# Mutations in an antibody Fv against a Rhizobium fredii DUF6953 protein

The starting design is an antibody Fv modelled against one face of a DUF6953 family protein from Rhizobium fredii, whose sequence here may represent a single domain. All structures and binding outcomes are computed predictions, with no experimental measurement behind them.

Target: MTAKANDVAAWMMDALAADGTLYQDVAASSVADRFGQDFLIINANGNFGLSKAVLAAFNKLSGDNVVWSKSERCWRFRQDYDLPGRQQP

Starting design: VH: EVQLVESGGGLVKPGGSLKLSCAASGFTVSEYIMSWVRQTPEKRLEWVAMINDDDGGTYYPDSVKGRFTISRDNAKNTLYLQMSSLRSEDTAMYYCARAFKLLTLDYWGQGTLVTVSA VL: DIQMTQSPASQSASLGESVTITCLASQTISSFLAWYQQKPGKSPQLLIYAASKLMDGVPSRFSGSGSGTKFSFKISSLQAEDFVSYYCQQYRQVSTTFGGGTKLEIK

Computed backbone of the complex, before any changes:
Amino acid sequence: MTAKANDVAAWMMDALAADGTLYQDVAASSVADRFGQDFLIINANGNFGLSKAVLAAFNKLSGDNVVWSKSERCWRFRQDYDLPGRQQP
Amino acid sequence: EVQLVESGGGLVKPGGSLKLSCAASGFTVSEYIMSWVRQTPEKRLEWVAMINDDDGGTYYPDSVKGRFTISRDNAKNTLYLQMSSLRSEDTAMYYCARAFKLLTLDYWGQGTLVTVSA
Amino acid sequence: DIQMTQSPASQSASLGESVTITCLASQTISSFLAWYQQKPGKSPQLLIYAASKLMDGVPSRFSGSGSGTKFSFKISSLQAEDFVSYYCQQYRQVSTTFGGGTKLEIK
């Protein structure tokens, strides 16, 4: 494995910035294609997700400006109506 | 050295039950996705159960769902497959296997034979 | 479930030749495909994951390629020990499935 979690997180920020929304399934597929499958895990619901190392790096890089929508399973930029914290309904 | 040793196979009548064991050494079972895969007399490979390393969630194909249960005993470092309502089509060599990347399987046991016959 | 159609079911070849085995997926699986070798009386052995990545210790005469729905497995310069069975596996989903297998026989 030659890529690091920080490289994946940087790509995720670029993808989010370009589209405004980054869906988890799109992120997982794109990360596997670009960086390899080592950055993927099986989630509790049996779908692909990103590794803890990647999520930690992405959360650090994106800061408070990016939130996670549980209902849409995507990252997006924070809006005025959002609750405090990263997790949104 | 990673080793997986299955046991508990045998001859059973249709409708019967059987519990397979898989003793693991050289690694901690709960730290890996573990699977049971069977090989039919026609040499087809069929996945039959998976237990996730994270939350211990279990998954089955429709062909065995409700009849088979995968479980683990972390104190014994052992994986199990409880089989019930067995049918002739369940006749196969049953392997336990450890996941490598996602659901690829790098270590397999030698298998234990289950024969379901009247 | 994703169906894997593996062909051919059997193949004859001579020492030193090359062979190609194909797996077709019923829907895209990106590069979530693995290849296994199974010697008679033994359990399967993982050779290739991610469609093209060789496991450590696997000879370079083995290779895999493809993405999406069509995948190929090639053995160059066949050795006597290569005349055994081979299986593909899709692992795009938890409900992983295997191809029907290919038995490689010496001519």

The prefixes H: and L: mark the binder's heavy and light chains, and unprefixed residues belong to the target. Numbering is sequential along each chain.

H:Leu102 in CDR-H3 lies against the hydrophobic strand residues Leu40, Ile41, Ile42 and Phe48. H:Ile33 and H:Met50 also meet Ile42, while H:Asn52 and H:Tyr59 hydrogen-bond to the target backbone. At the helical end of the site, L:Ser31, L:Phe32 and L:Tyr91 surround Gln37, and H:Lys101 pairs with Asp38. Each variant is built on and compared with the current lead, initially this design.

## L:alanine 50 to serine

L:Ala50 in CDR-L2 only grazes Gln37. Predicted binding is essentially unchanged with serine, and the mutation is not kept. The contact remains marginal, suggesting that the added hydroxyl finds no useful partner.

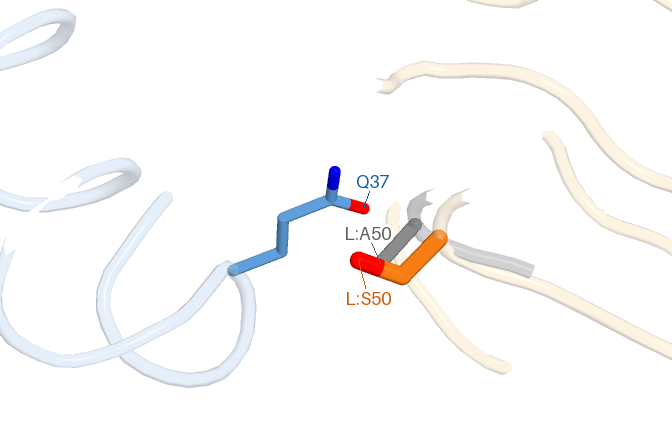
L:alanine 50 to serine beside Gln37, with the old side chain gray, the new one orange and target residues blue. In every panel, a dashed line is a polar contact in that particular model; the text counts only contacts that most of the models share.

## L:valine 94 to histidine

L:Val94 in CDR-L3 rests against Gly46. Histidine is predicted to weaken binding and is dropped. It hydrogen-bonds to the Gly46 backbone, while H:Asn52 gains a bond to the Asn43 backbone and H:Tyr59 a contact with Asn45. These additions may not repay the lost valine packing and the cost of shielding a polar ring from water.

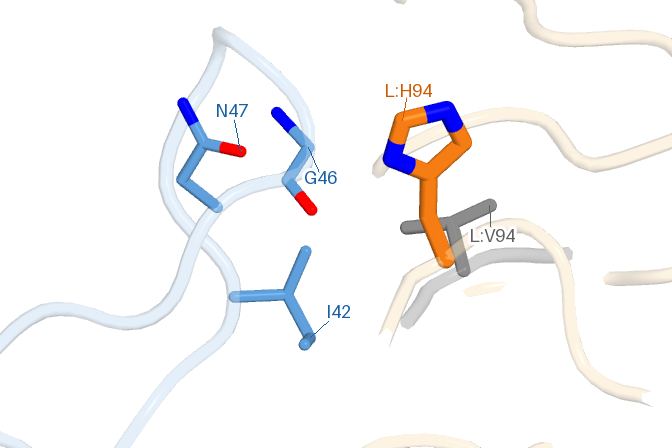
L:valine 94 to histidine, with Ile42, Gly46 and Asn47.

## H:lysine 101 to tyrosine, L:alanine 50 to tyrosine, L:arginine 92 to proline

H:Lys101 forms a salt bridge with Asp38, L:Ala50 skims Gln37, and L:Arg92 in CDR-L3 lies against Phe48. The combination is predicted to diminish binding sharply and is discarded. No reliable bound arrangement emerges. The tyrosines may crowd the target helix, or proline may distort CDR-L3, but their effects cannot be separated.

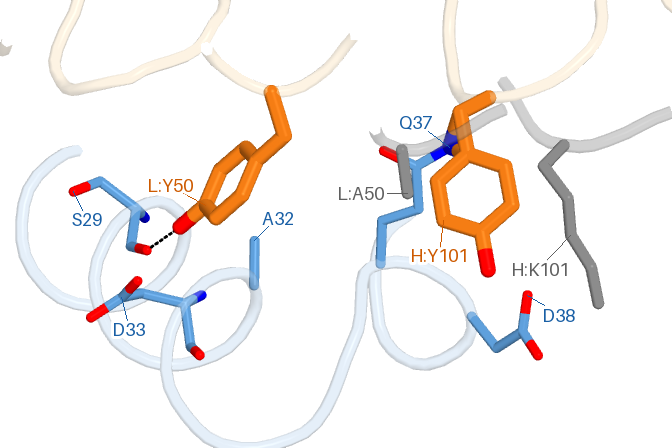
H:lysine 101 to tyrosine and L:alanine 50 to tyrosine, with Ser29, Ala32, Asp33, Gln37 and Asp38.

## H:asparagine 52 to aspartate

H:Asn52 in CDR-H2 hydrogen-bonds to the backbone of Ile42. This mutation alone is predicted to weaken binding greatly, so asparagine stays. The Fv can no longer be placed with confidence. Aspartate has nearly the same shape but lacks the amide's hydrogen-bond donor, and it probably brings an unfavorable charge close to the strand's carbonyl oxygens.

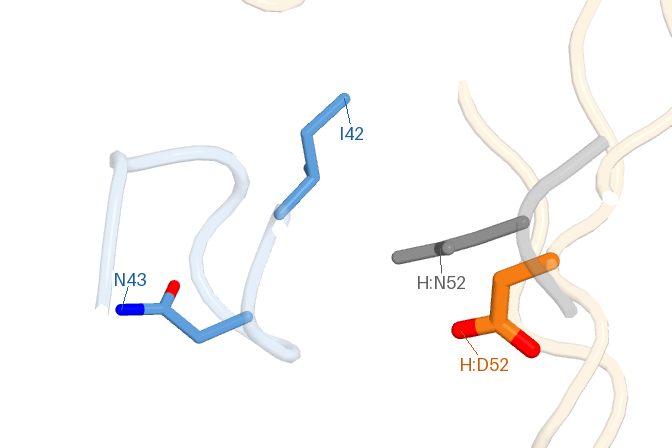
H:asparagine 52 to aspartate, with Ile42 and Asn43.

## H:tyrosine 59 to asparagine, H:leucine 102 to phenylalanine, L:tyrosine 91 to threonine

H:Tyr59 in CDR-H2 covers Gly46 and bonds to the Ala44 and Gly46 backbone. H:Leu102 occupies the hydrophobic patch, and L:Tyr91 in CDR-L3 both touches and hydrogen-bonds to Gln37. Together the mutations are predicted to diminish binding severely, and the current lead stands. The binding geometry becomes uncertain. Removing two rings while enlarging the central leucine could spoil the fit in several places.

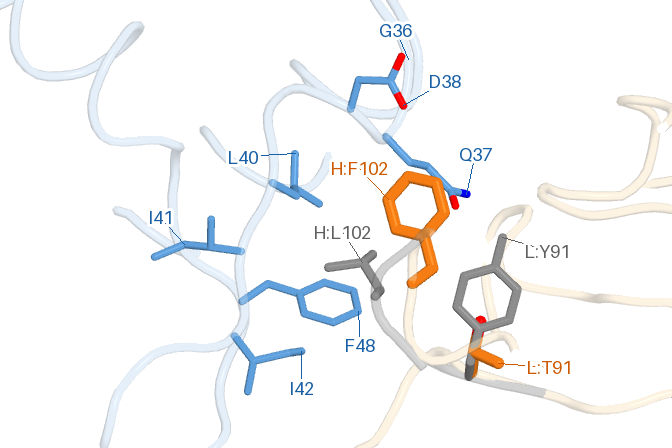
H:leucine 102 to phenylalanine and L:tyrosine 91 to threonine, overlaid on the current lead's pose, with Gly36, Gln37, Asp38, Leu40, Ile41, Ile42 and Phe48.

## H:alanine 99 to glycine, L:glutamine 93 to glutamate, L:serine 95 to asparagine

H:Ala99 in CDR-H3 has no persistent target contact, nor do L:Gln93 and L:Ser95 in CDR-L3. The variant is predicted to bind about as well as the current lead and is not adopted. L:Glu93 just reaches Phe48 and the others still make no lasting contact, which likely explains the tolerance.

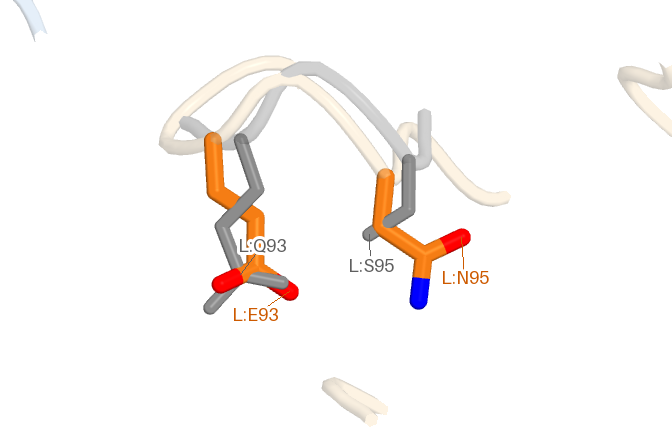
L:glutamine 93 to glutamate and L:serine 95 to asparagine, with no target residue near enough to draw.

## L:serine 30 to asparagine

L:Ser30 in CDR-L1 brushes Asp33. Asparagine leaves predicted binding about level and is not retained. It touches Asp33 just as lightly, as might be expected of a polar exchange at the rim of the interface.

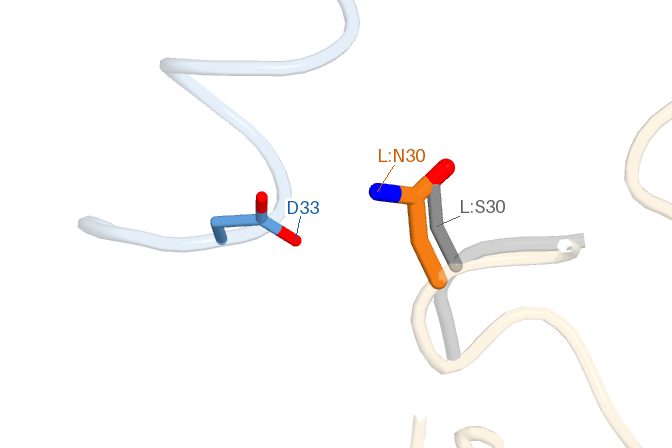
L:serine 30 to asparagine, with Asp33.

## H:tyrosine 32 to glutamate, H:glycine 57 to asparagine, H:threonine 104 to serine

These positions lie in CDR-H1, CDR-H2 and CDR-H3 respectively, and none engages the target consistently. The set is predicted to weaken binding and is left behind. H:Asn57 grazes Ala44 and H:Leu102 gains contact with Gln37, but H:Tyr59 loses its bond to the Gly46 backbone. An indirect shift in the loops is plausible, though the contacts do not identify the mutation responsible.

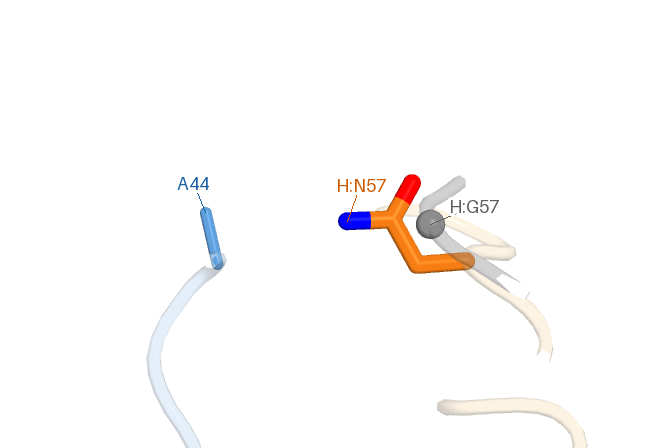
H:glycine 57 to asparagine, with Ala44.

## L:arginine 92 to glutamine

L:Arg92 lies against the ring of Phe48. Glutamine is predicted to diminish binding, so arginine remains. The shorter side chain hardly reaches Phe48. Arginine's length and flat, positively charged tip probably suit an aromatic face better.

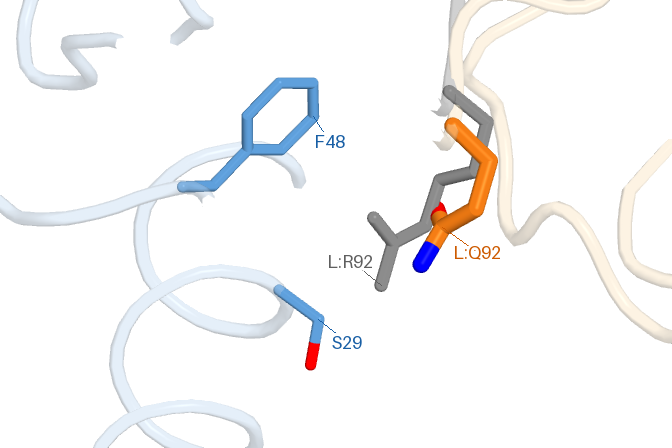
L:arginine 92 to glutamine, with Ser29 and Phe48.

## H:isoleucine 33 to leucine, L:tyrosine 91 to isoleucine, L:valine 94 to alanine

H:Ile33 in CDR-H1 meets Ile42, L:Tyr91 bonds to Gln37, and L:Val94 touches Gly46. The variant is predicted to weaken binding substantially and is set aside. It yields no dependable model of the complex. Isoleucine cannot supply the tyrosine's hydrogen bond, and altered packing at the other positions may add to the loss.

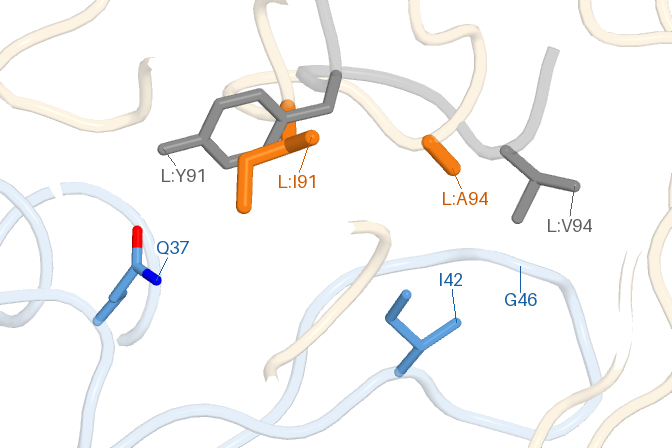
L:tyrosine 91 to isoleucine and L:valine 94 to alanine, with Gln37, Ile42 and Gly46.

## L:phenylalanine 32 to leucine

L:Phe32 in CDR-L1 spans Ala32, Gln37, Leu40 and Phe48. Leucine is predicted to diminish binding drastically and is rejected. The Fv has no well-defined position on the target. Hydrophobicity alone seems insufficient here, and the broad ring is probably needed to bridge helix and strands.

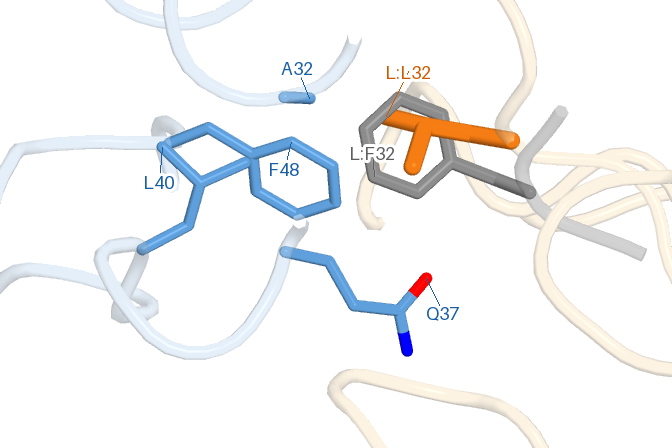
L:phenylalanine 32 to leucine, with Ala32, Gln37, Leu40 and Phe48.

## H:isoleucine 33 to phenylalanine, L:serine 31 to threonine, L:arginine 92 to serine

H:Ile33 touches Ile42, L:Ser31 in CDR-L1 bonds to Gln37 through its own backbone, and L:Arg92 covers Phe48. These mutations are predicted to weaken binding and are not carried forward.

H:Phe33 still meets Ile42 and L:Thr31 adds a bond to Gln37, but L:Ser92 scarcely touches Phe48. CDR-H2 also shifts. H:Asn52 switches its backbone bond from Ile42 to Ala44, H:Asp54 reaches Ala44, and H:Tyr59 gains a bond to the Asn45 backbone while losing its packing against Gly46. Reduced coverage of Phe48 echoes the L:Gln92 variant, although the shift may also contribute.

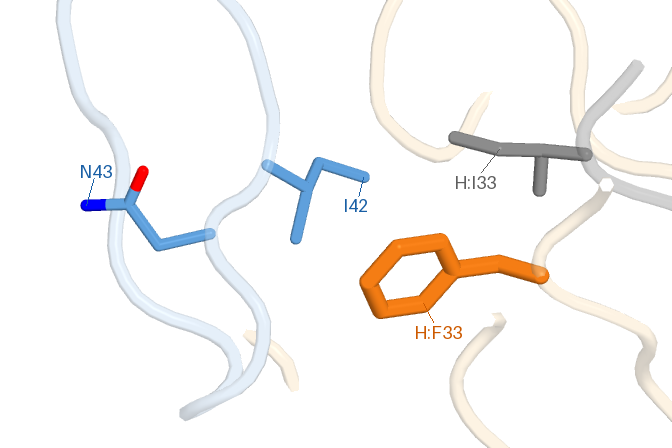
H:isoleucine 33 to phenylalanine, with Ile42 and Asn43.

## H:asparagine 52 to alanine, H:leucine 102 to isoleucine, L:phenylalanine 32 to glycine

H:Asn52 bonds to the Ile42 backbone, while H:Leu102 and L:Phe32 share Leu40 and Phe48. The combination is predicted to diminish binding steeply, leaving the current lead in place. No convincing complex results. The lost amide and ring are likely causes, given the earlier single mutations at those positions, so little can be concluded about H:Ile102.

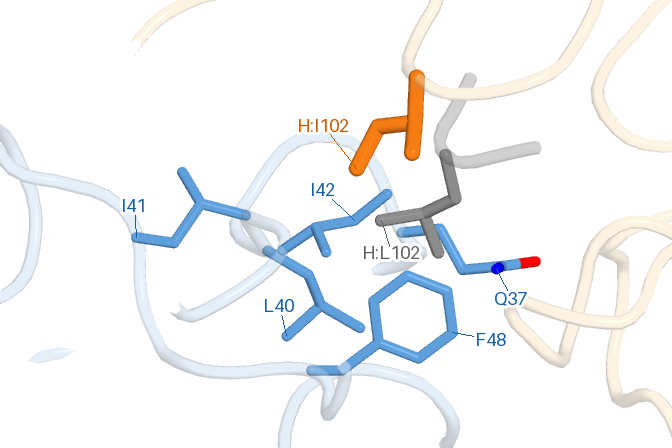
H:leucine 102 to isoleucine, with Gln37, Leu40, Ile41, Ile42 and Phe48.

## L:tyrosine 91 to phenylalanine

L:Tyr91 lies against Gln37 and hydrogen-bonds to it. Removing its hydroxyl is predicted to weaken binding, and tyrosine is kept. The ring still touches Gln37 but the bond is gone, which suggests that this polar interaction contributes in its own right.

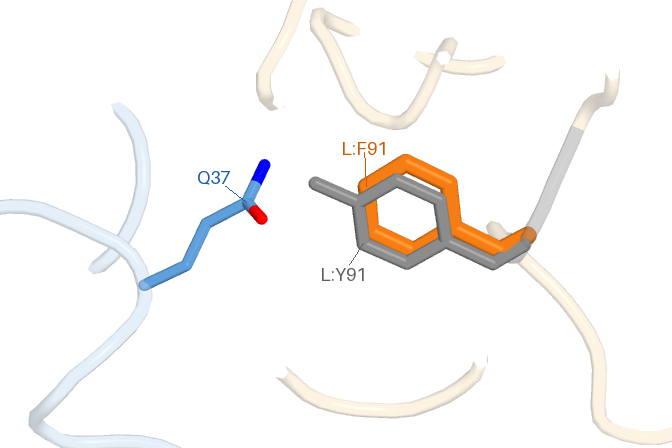
L:tyrosine 91 to phenylalanine, with Gln37.

## H:isoleucine 33 to leucine, H:lysine 101 to proline, L:tyrosine 91 to leucine

The original residues contact Ile42, Asp38 and Gln37 respectively. This variant is predicted to weaken binding markedly and goes no further. Its placement on the target is unresolved. Leucine lacks the ring and hydroxyl of L:Tyr91, and proline may bend CDR-H3 next to H:Leu102, but no mutation is isolated.

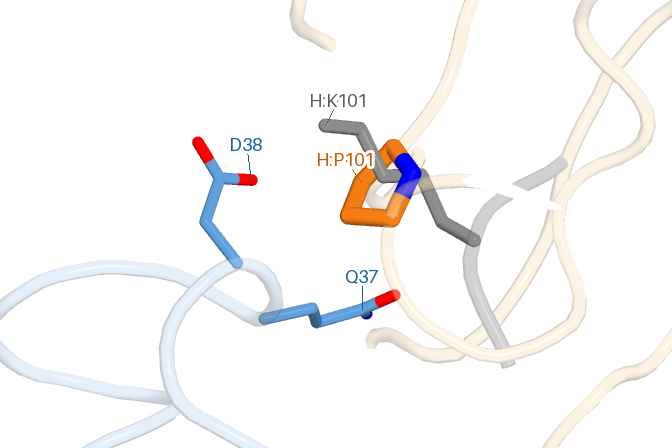
H:lysine 101 to proline, with Gln37 and Asp38.

## H:lysine 101 to isoleucine

H:Lys101 in CDR-H3 rests against Asp38 and forms a salt bridge with it. Isoleucine is predicted to boost binding greatly, and this variant becomes the current lead.

The salt bridge disappears, and H:Ile101 fits against both Gln37 and Asp38. A compact, branched side chain may cover their nonpolar carbons better than a flexible lysine, whose charge is costly to take out of water. The earlier tyrosine and proline differ in shape and came with other mutations, so they do not contradict this reading.

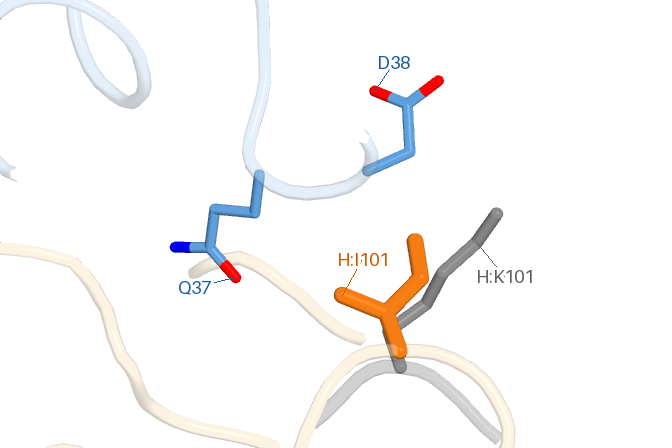
H:lysine 101 to isoleucine, with Gln37 and Asp38.

## H:aspartate 53 to glutamate, H:tyrosine 59 to phenylalanine, H:alanine 99 to glycine

In the current lead, H:Tyr59 touches Asn45 and Gly46 and bonds to the Asn43 and Gly46 backbone. H:Asp53 in CDR-H2 and H:Ala99 have no stable target contact. The set is predicted to strengthen binding, and all three mutations join H:Ile101 in the current lead.

H:Phe59 gives up the hydrogen bonds but extends its packing to Ile42. H:Glu53 grazes Ile41, and H:Gly99 remains out of contact. H:Ile33 loses touch with Ile42, as does L:Val94 with Gly46. A better-seated ring could explain the gain, but the credit belongs to the set as a whole.

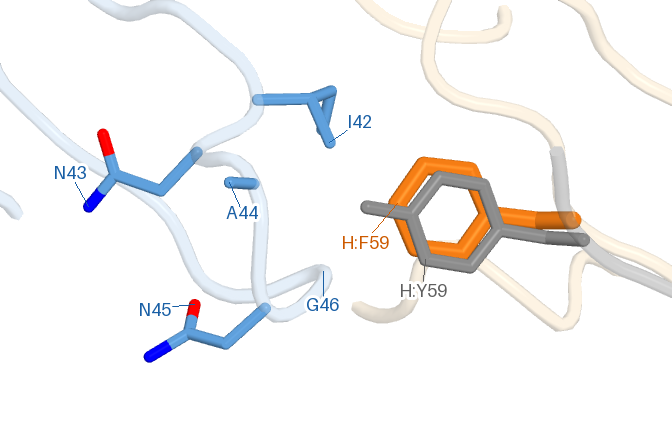
H:tyrosine 59 to phenylalanine, with Ile42, Asn43, Ala44, Asn45 and Gly46.

## H:phenylalanine 59 to threonine, H:leucine 102 to tyrosine, L:tyrosine 91 to glutamate

H:Phe59 covers Ile42, Asn45 and Gly46, H:Leu102 occupies the hydrophobic patch, and L:Tyr91 bonds to Gln37. The mutations are predicted to diminish binding heavily and are discarded. No trustworthy binding geometry remains. As in the earlier variant at these positions, lost rings and extra bulk in the center may both be responsible.

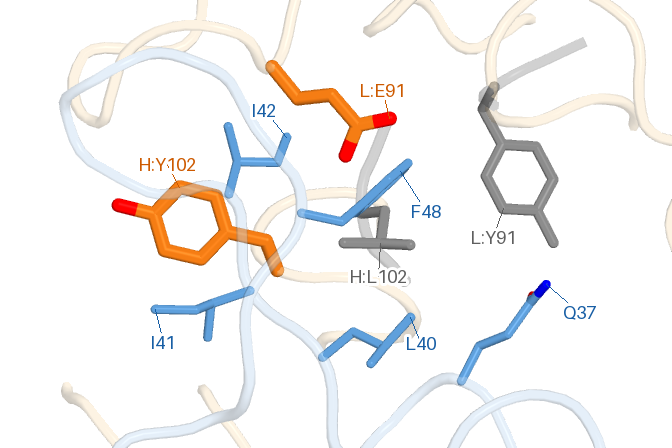
H:leucine 102 to tyrosine and L:tyrosine 91 to glutamate, with Gln37, Leu40, Ile41, Ile42 and Phe48.

## The resulting design

The best design overall carries H:Glu53, H:Phe59, H:Gly99 and H:Ile101, with the light chain unchanged. It is predicted to bind far more strongly than the starting design, and its interface is modelled with confidence.

Final design: VH: EVQLVESGGGLVKPGGSLKLSCAASGFTVSEYIMSWVRQTPEKRLEWVAMINEDDGGTFYPDSVKGRFTISRDNAKNTLYLQMSSLRSEDTAMYYCARGFILLTLDYWGQGTLVTVSA VL: DIQMTQSPASQSASLGESVTITCLASQTISSFLAWYQQKPGKSPQLLIYAASKLMDGVPSRFSGSGSGTKFSFKISSLQAEDFVSYYCQQYRQVSTTFGGGTKLEIK

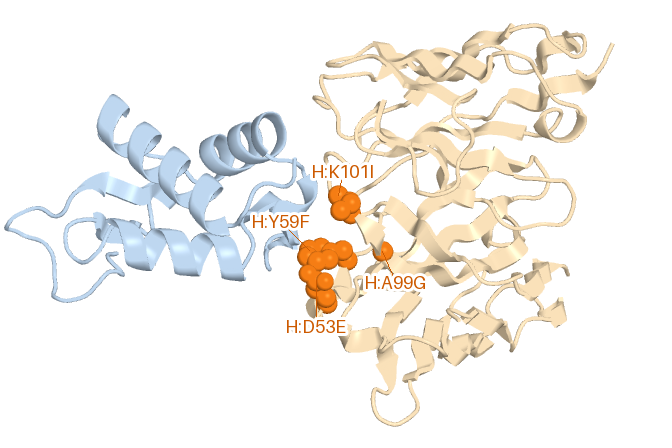
The whole final complex, with the target pale blue, the binder pale orange and side chains that differ from the start as orange spheres.

## What the target wants from a binder

The predictions favor close nonpolar coverage of Leu40, Ile41, Ile42 and Phe48. H:Leu102 sits at the center, with H:Met50, H:Phe59 and H:Leu103 around Ile42. Every replacement of H:Leu102 comes with other mutations, so the case for leucine rests mainly on its contacts. Single mutations support an aromatic ring at L:32 and the long arginine at L:92, both against Phe48.

Beside the helical Gln37 and Asp38, the predictions strongly prefer isoleucine at H:101 to a salt-bridging lysine. The hydrogen bonds to preserve run from the neutral amide of H:Asn52 to the Ile42 backbone, and from the L:Tyr91 hydroxyl and L:Ser31 backbone to Gln37. At H:59, a ring without a hydroxyl serves in the best design.

The predictions disfavor aspartate at H:52, smaller side chains at L:32 or L:92, loss of the L:91 hydroxyl and histidine at L:94. Conservative changes at the peripheral L:30, L:50, L:93 and L:95 make little difference. Added hydrogen bonds do not guarantee stronger predicted binding, and this surface appears to reward close packing backed by a few well-placed polar contacts.